# Shaping a nanobody against a bacterial lysozyme inhibitor

The target is a lysozyme inhibitor from Xanthomonadaceae, possibly a single domain of it, and the binder is a 126-residue nanobody. All structures and outcomes here are computed predictions, untested in the laboratory.

Target sequence: MDRKLYLSSLFLVAMSGACLAGEKNGENWLVGTWVLCEDPDNSPKDSLQFNADGTGLSIRSKGNIELLHRHSGQDVQLLANANGYAIPIQLKASESFDKLMLYSEKTKNTSIYVRDDSPLAKDCSVK

Starting nanobody: QVQLQESGGGLVQAGGSLTLSCAVSGLTISDYFMGWFRQAPGKEREFVAAIMGDSDLAYYTDSVKGRFTISRDNAKNTVFLQMNSLKPEDTAVYYCAALRLTTTGIGRFDTDADYWGQGTQVTVSS

Predicted structure:
Amino acid sequence: MDRKLYLSSLFLVAMSGACLAGEKNGENWLVGTWVLCEDPDNSPKDSLQFNADGTGLSIRSKGNIELLHRHSGQDVQLLANANGYAIPIQLKASESFDKLMLYSEKTKNTSIYVRDDSPLAKDCSVK
Amino acid sequence: QVQLQESGGGLVQAGGSLTLSCAVSGLTISDYFMGWFRQAPGKEREFVAAIMGDSDLAYYTDSVKGRFTISRDNAKNTVFLQMNSLKPEDTAVYYCAALRLTTTGIGRFDTDADYWGQGTQVTVSS
């Protein structure tokens, strides 16, 4: 098998990420790394890493926290394993899917994450 | 009426295995985060494992990782905990819990869980 043809075939069938040929998957806009960009509550800073297999991490200076994630439309549900506490977290995507918004009922403020490779990341108020 | 009924507990020697089951009625487990918690005498209830109800993705507290496996059978509406290489410190009452996937904001599975089972005793002897 030609190596270029093998890689092309294998990428389409076996090695392509969430967009496999034979599956009816939509684009998984959530997969990747998101950085905290607006933080009106001065929360512990983190980055969110989402893997295509539904696993993820909250990346923090005090240590990473494992996440499970799913999404439907603009709604994103996380379940974090915070050292013996299971923490459910709900996020909302912006209409253009370029921001993740975490609303706090306690403070009435919204924290915003953006993709680390987005132009939006250049102008974050956090770091 | 929602019921979560644990079974499969018992007495087992260290190094042994048990499989716990959580039979669920009155809800569809694929709409929920499903989890196992445990409480040893004189201690607070602690997280053991959780599975997303609409996938087979799971994670575990560090002390059981590699030894325990959470799984589900949606057709039987049942969640399982396979416990291998059991240790005396695994001795506890084990609880099944269900938390709706659409929880708002930031919470805690153990305080926000919608439903709990009655528990099943696991005792690991030396």
């Amino acid at each position: 098998m030609d190596r270029k043809l093998y890689l092309s075939s294998l990428f389409l069938v076996a090695m392509s990420g969430a967009c496999l040929a034979g599956e009816k998957n939509g684009e998984n806009w959530l997969v990747g790394t998101w950085v905290l960009c607006e933080d009106p509550d001065n929360s512990p800073k983190d980055s969110l890493q989402f893997n295509a297999d539904g696993t993820g991490l909250s990346i923090r200076s005090k240590g990473n926290i494992e996440l499970l994630h799913r999404h439907s439309g603009q709604d994103v549900q996380l379940l974090a394993n915070a050292n013996g506490y299971a923490i459910p977290i709900q996020l909302k995507a912006s209409e253009s899917f370029d921001k993740l918004m975490l609303y706090s009922e306690k403070t009435k403020n919204t924290s915003i994450y953006v993709r680390d490779d987005s132009p939006l990341a250049k102008d974050c108020s956090v770091k | 009426q929602v019921q979560l009924q644990e079974s499969g507990g018992g007495l087992v020697q260290a190094g042994g295995s048990l499989t716990l089951s959580c039979a669920v009625s009155g809800l569809t487990i694929s709409d929920y985060f499903m989890g196992w918690f445990r409480q040893a005498p004189g201690k607070e209830r602690e997280f053991v494992a959780a599975i997303m109800g609409d996938s087979d993705l799971a994670y575990y507290t560090d002390s059981v990782k590699g030894r325990f496996t959470i799984s589900r059978d949606n057709a039987k509406n049942t969640v399982f905990l396979q416990m291998n290489s059991l240790k005396p410190e695994d001795t506890a009452v084990y609880y099944c819990a269900a938390l709706r996937l659409t929880t708002t904001g930031i919470g805690r599975f153990d305080t926000d869980a919608d439903y709990w089972g009655q528990g099943t005793q696991v005792t690991v002897s030396s």

Residues are numbered sequentially along each chain, without an antibody numbering scheme. Mutations are always in the binder, and each round starts from the best design so far.

The starting nanobody sits mostly on the target's β-strands. In CDR3, the backbones of G105, G107 and F109 hydrogen-bond to those of target Q90, P88 and A86, like an added strand. CDR2 lays M52 and Y59 against target L68, while its D54 forms a salt bridge with target R70. F33 in CDR1 rests on target L79.

## Round 1

Problem: What does G107M, in CDR3, do to computed binding?

Solution: It drops sharply, so the starting design stays. The binder's glycine hydrogen-bonds to the backbone of target P88, whereas the mutant has no reliable pose. A long side chain may be hard to fit here in this design.

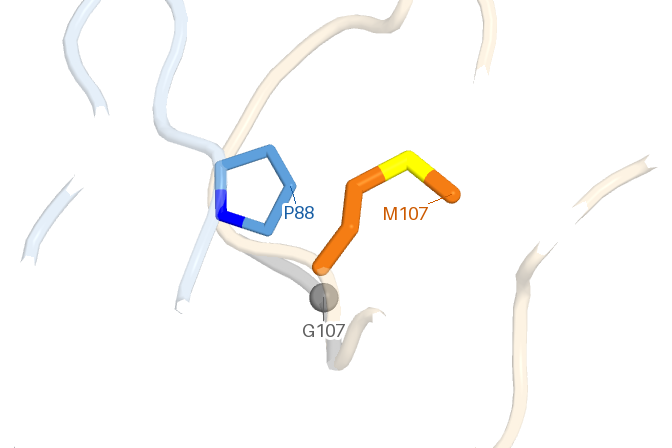
G107M beside target P88, with the old side chain gray, the new one orange and target residues blue. In every panel, a dashed line is a polar contact in that particular model; the text goes by what most predictions agree on, which may be fewer bonds.

## Round 2

Problem: How does F109V, also in CDR3, fare?

Solution: Computed binding goes far down, and the mutation is discarded. Binder F109 both touches target A86 and hydrogen-bonds to its backbone. The mutant cannot be placed with confidence, but valine plausibly covers too little of the surface under the ring.

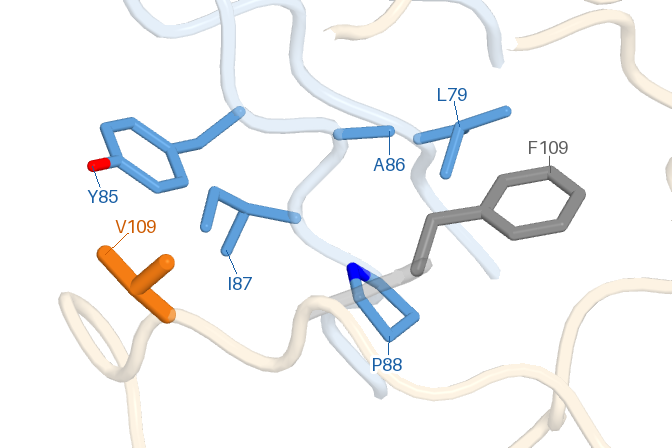
F109V laid onto the earlier pose, with target L79 and Y85 to P88.

## Round 3

Problem: What follows from Y59D+T102L, in CDR2 and CDR3?

Solution: Computed binding goes down, and neither is kept. Binder Y59 lies against target L68, L79, A80 and N81, while T102 only grazes target Q90. Putting a charge beside leucines could be costly, but the pose is uncertain and this round cannot separate the mutations.

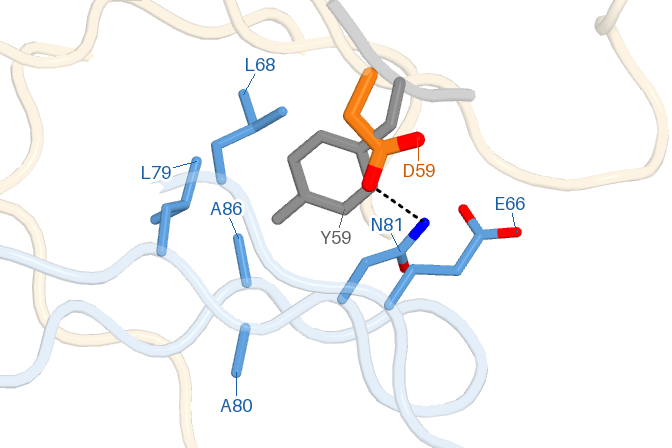
Y59D among target E66, L68, L79, A80, N81 and A86.

## Round 4

Problem: What is the effect of L57F in CDR2?

Solution: It lowers computed binding, so leucine stays. That leucine nestles against target D53 and G54. No dependable pose emerges with phenylalanine, whose rigid ring may fit poorly so near the target's backbone.

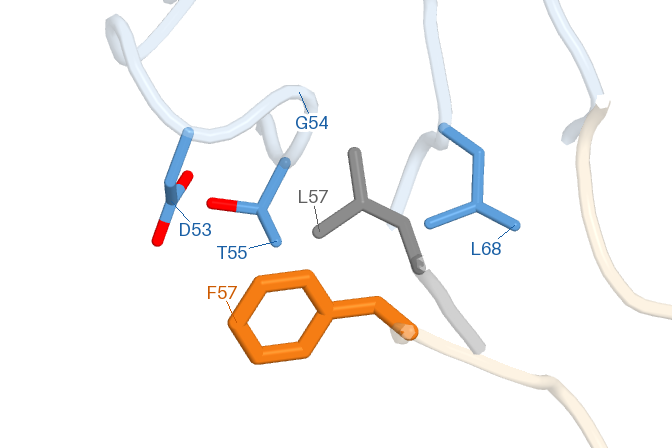
L57F near target D53, G54, T55 and L68.

## Round 5

Problem: What does T102L do alone?

Solution: Computed binding holds about level, and the mutation is not adopted. The leucine reaches target P88 and binder T104 meets target Y103, without evident benefit. This points to Y59D as the likelier cause of the loss in round 3.

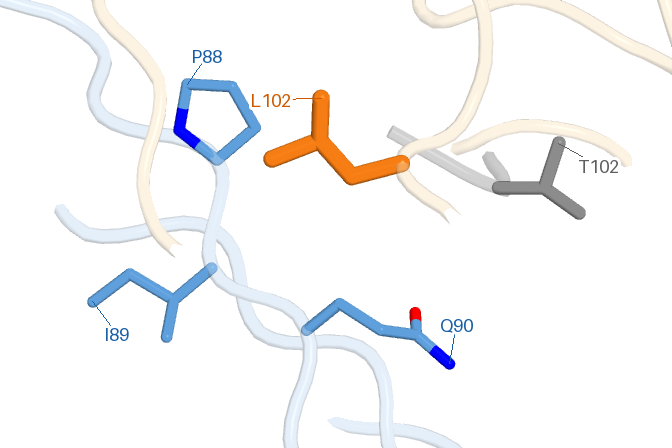
T102L with target P88, I89 and Q90.

## Round 6

Problem: How does the CDR3 pair G105Y+D110N perform?

Solution: Computed binding falls, and both are set aside. Binder G105 makes a backbone hydrogen bond with target Q90, and D110 just brushes target Y85. Tyrosine might crowd the paired backbones, but without a trustworthy pose or separate mutants, either change could be responsible.

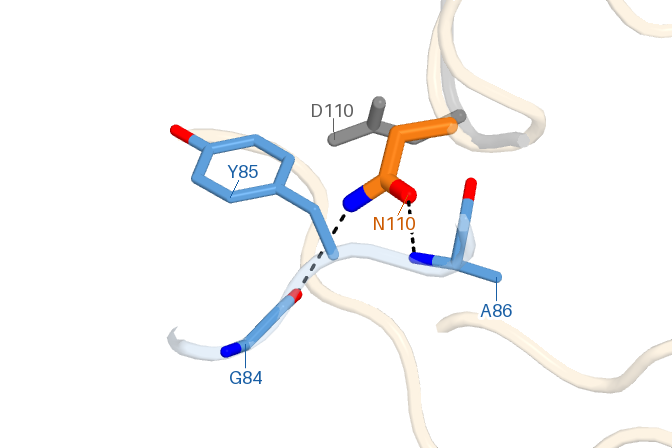
D110N near target G84, Y85 and A86.

## Round 7

Problem: What happens with F33L in CDR1?

Solution: There is little change in computed binding, so phenylalanine remains. The side chain's contact shifts from target L79 to P88. Binder Y59 gains a hydrogen bond to target N81 but leaves A80, and binder M52 leaves target H69. These exchanges may roughly cancel.

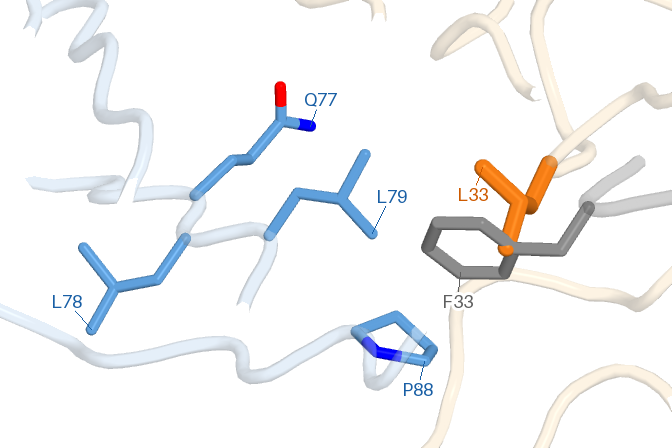
F33L with target Q77, L78, L79 and P88.

## Round 8

Problem: What does T102E do?

Solution: Computed binding goes up, making this the best design so far. Like threonine, glutamate hardly reaches target Q90. Nearby, binder L101 gains contact with target I89 and Q90, and T104 with target L91, while R108 loses target Y85 and F109 loses its hold on target A86. The loop may settle differently, but the contacts do not clearly explain the gain.

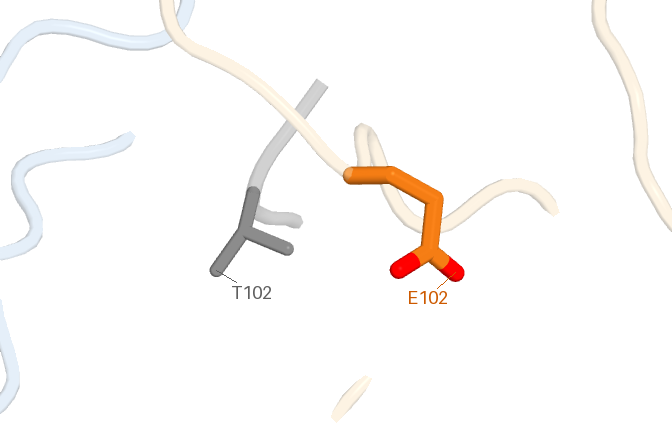
T102E with the old binder laid onto the new pose, and no target residue close enough to draw.

## Round 9

Problem: With E102 in place, how does A58L in CDR2 fare?

Solution: A steep fall in computed binding rules it out. The alanine is only in glancing contact with target L68, and the mutant's placement is unclear. Leucine may displace binder L57 and Y59, which flank it.

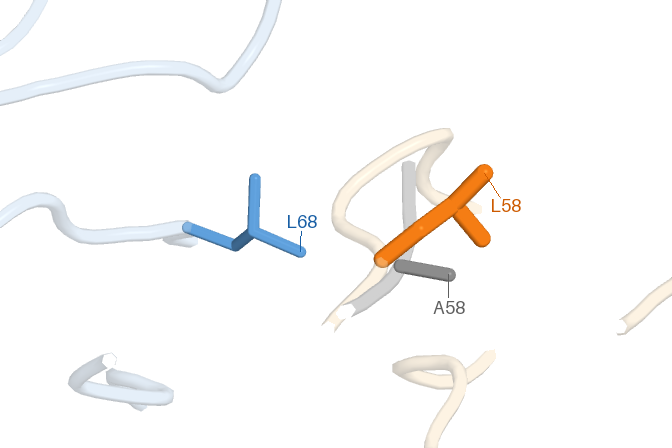
A58L laid onto the earlier pose, beside target L68.

## Round 10

Problem: What comes of M52I in CDR2?

Solution: Computed binding rises, and I52 is carried forward. Isoleucine keeps methionine's contacts with target L68, H69, R70, L78 and L79, giving up Q77. Binder Y59 gains target A86 and loses a hydrogen bond to the backbone of target L68. A stiffer hydrophobic side chain may fill this leucine-rich patch with less loss of flexibility.

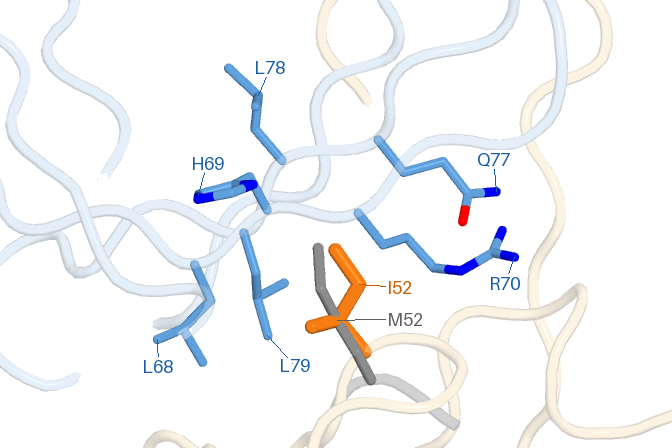
M52I against target L68 to R70 and Q77 to L79.

## Round 11

Problem: What does G107V do in the design carrying I52 and E102?

Solution: It sends computed binding far down and is not kept. As with methionine, no convincing pose replaces the one in which glycine bonds to target P88. This version of the interface seems to accommodate a side chain there poorly.

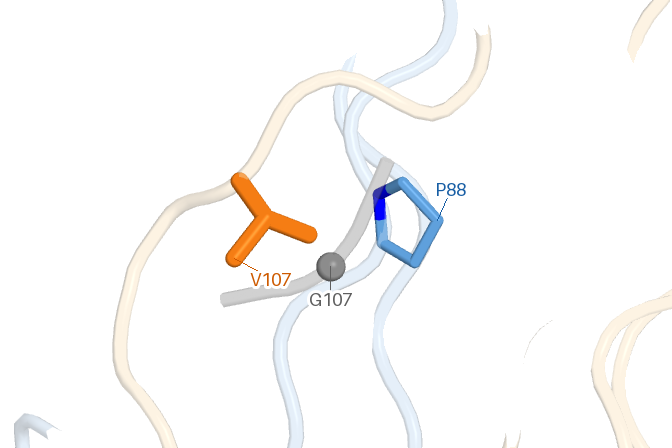
G107V beside target P88.

## Round 12

Problem: How does I52N+L57Y, both in CDR2, turn out?

Solution: Computed binding goes down steeply, and both are dropped. Asparagine puts a polar group where isoleucine meets the target's leucines, and tyrosine brings a ring where leucine touches target G54 and L68. Either could hurt, and the unresolved pose cannot tell us which.

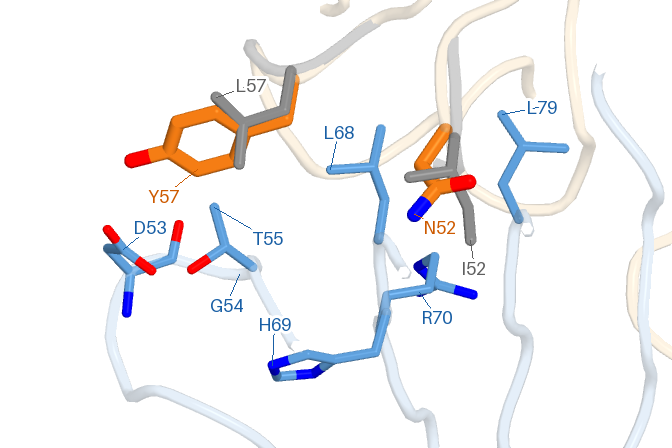
I52N+L57Y laid onto the earlier pose, with target D53 to T55, L68 to R70 and L79.

## Round 13

Problem: What is the effect of Y59T?

Solution: Computed binding goes up, and T59 joins the best design so far. Tyrosine stretches to the backbones of target E66 and L67. Threonine gives up that reach but still touches target L68, L79 and N81, hydrogen-bonding to N81. Binder R108 gains target I87, while F33, F47 and L101 each shed contact. A compact, uncharged side chain may seat better here, which would also fit aspartate's apparent cost.

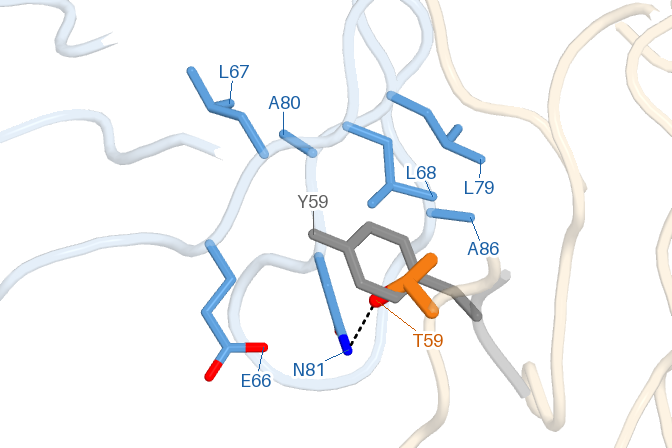
Y59T among target E66 to L68, L79 to N81 and A86.

## Round 14

Problem: How does F109V fare on this background?

Solution: Once again computed binding drops far, so F109 stays. Valine touches target P88, but the backbone hydrogen bond and packing with target A86 disappear. Binder R108 also loses target I87, although F47 gains target Y85. The ring probably helps hold this end of CDR3 in place.

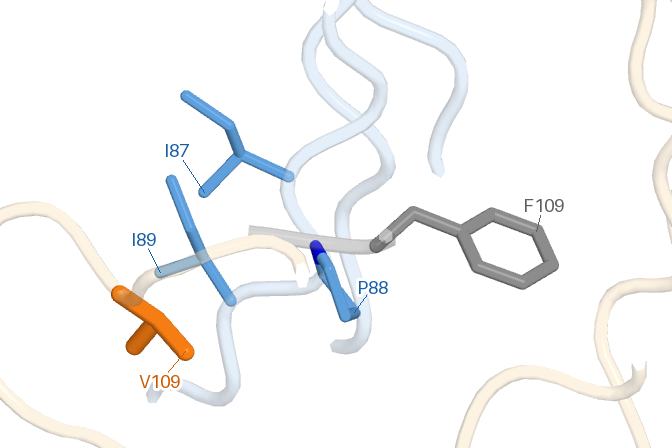
F109V with the old binder laid onto the new pose, near target I87, P88 and I89.

## Round 15

Problem: What does F33Y+G107V do?

Solution: The pair raises computed binding, and both are kept. Binder Y33 retains contact with target Q77, L79 and P88 and adds L78, hydrogen-bonding to its backbone. V107 preserves the backbone bond to target P88 and now leans on that proline, as does F109. The binder's K65 salt bridge to target E66 is lost, as are contacts from F47 to target G84 and T59 to target N81.

Since G107V does badly in round 11, Y33, T59 or both may be what lets valine fit. Neither new mutation can be credited alone.

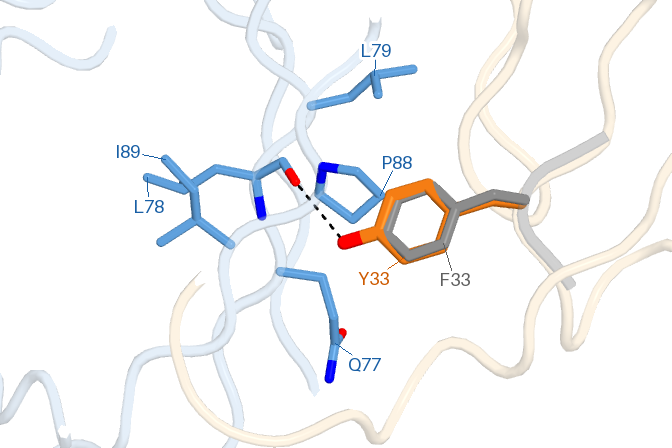
F33Y with target Q77, L78, L79, P88 and I89.

## Round 16

Problem: What results from L99N+F109N in CDR3?

Solution: Computed binding plunges, and neither is retained. Both original side chains cover target P88, and F109 also holds target A86. The mutant's pose is too uncertain to read. Polar amides probably suit this nonpolar surface badly, though their separate effects are unknown.

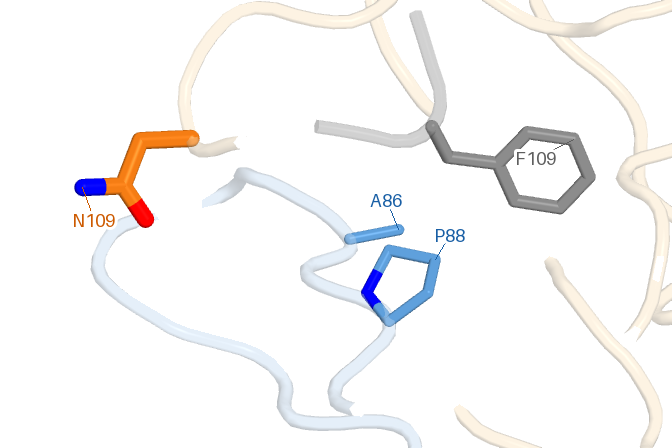
F109N laid onto the earlier pose, near target A86 and P88.

## Round 17

Problem: How does G105I perform?

Solution: The result is a large fall in computed binding, so glycine stays. Isoleucine keeps the backbone bond to target Q90 and touches target E105, but binder L101 loses target R70 and T104 loses target Y103. Added bulk may shift the loop, consistent with the decline involving G105Y.

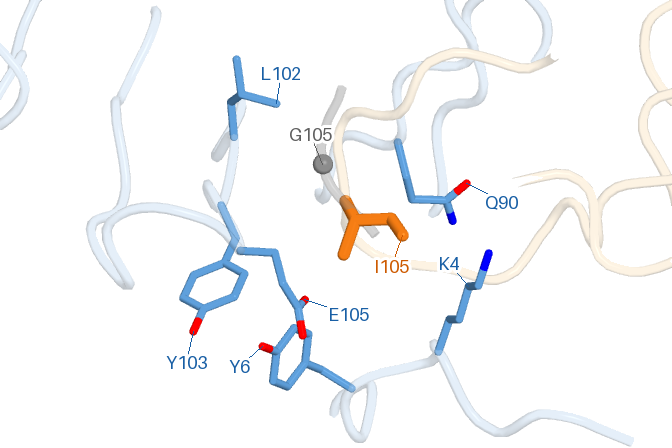
G105I among target K4, Y6, Q90, L102, Y103 and E105.

## Round 18

Problem: What does I106M in CDR3 do?

Solution: Computed binding is essentially unchanged, and isoleucine remains. Methionine keeps target I89 and trades target L102 for I87, while binder F47 regains target G84. One hydrophobic contact appears to substitute for another.

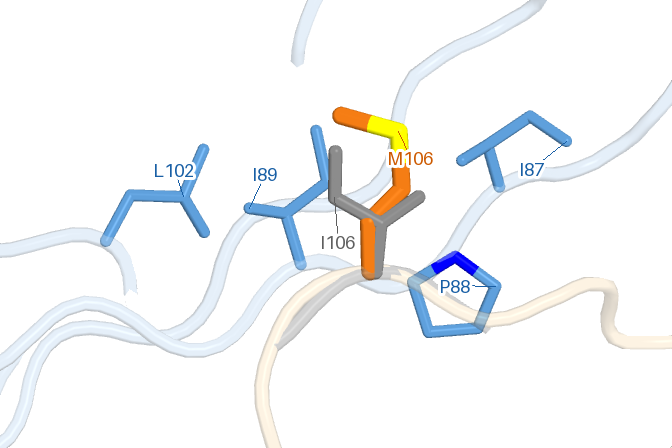
I106M with target I87, P88, I89 and L102.

## The resulting design

The overall best is the round 15 design, F33Y+M52I+Y59T+T102E+G107V. Its computed binding is far above the start's, and its interface is predicted with confidence.

Final nanobody: QVQLQESGGGLVQAGGSLTLSCAVSGLTISDYYMGWFRQAPGKEREFVAAIIGDSDLATYTDSVKGRFTISRDNAKNTVFLQMNSLKPEDTAVYYCAALRLETTGIVRFDTDADYWGQGTQVTVSS

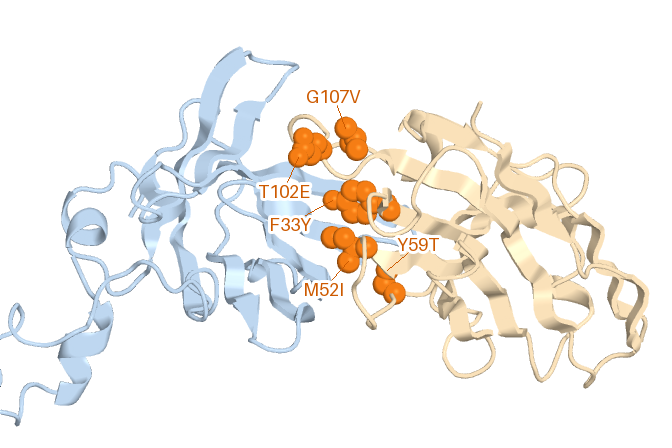
The final complex, with the target pale blue, the binder pale orange and the changed side chains as orange spheres.

## What this target wants from a binder

The predictions favor a CDR3 that pairs its backbone with target A86, P88 and Q90. Along it, they favor glycine at binder position 105, a hydrophobic residue at 106 and phenylalanine at 109. Valine at 107 works in the company of Y33 and T59. Glutamate is preferred at 102 for unclear reasons, despite ending up near the like charge of target D75.

Over target L68, L78 and L79, the predictions favor hydrophobic cover with well-placed hydrogen bonds: binder I52 and L57 for packing, T59 bonding to target N81, and Y33 to the backbone of target L78. Binder D54 keeps its salt bridge with target R70 in the final design.

They disfavor added bulk at binder positions 57, 58 and 105, a smaller residue at 109, and a side chain at 107 in the original surroundings. On the weaker evidence of paired mutations, they also argue against aspartate at 59 and asparagine at 52, 99 or 109, all of which face largely nonpolar parts of the target.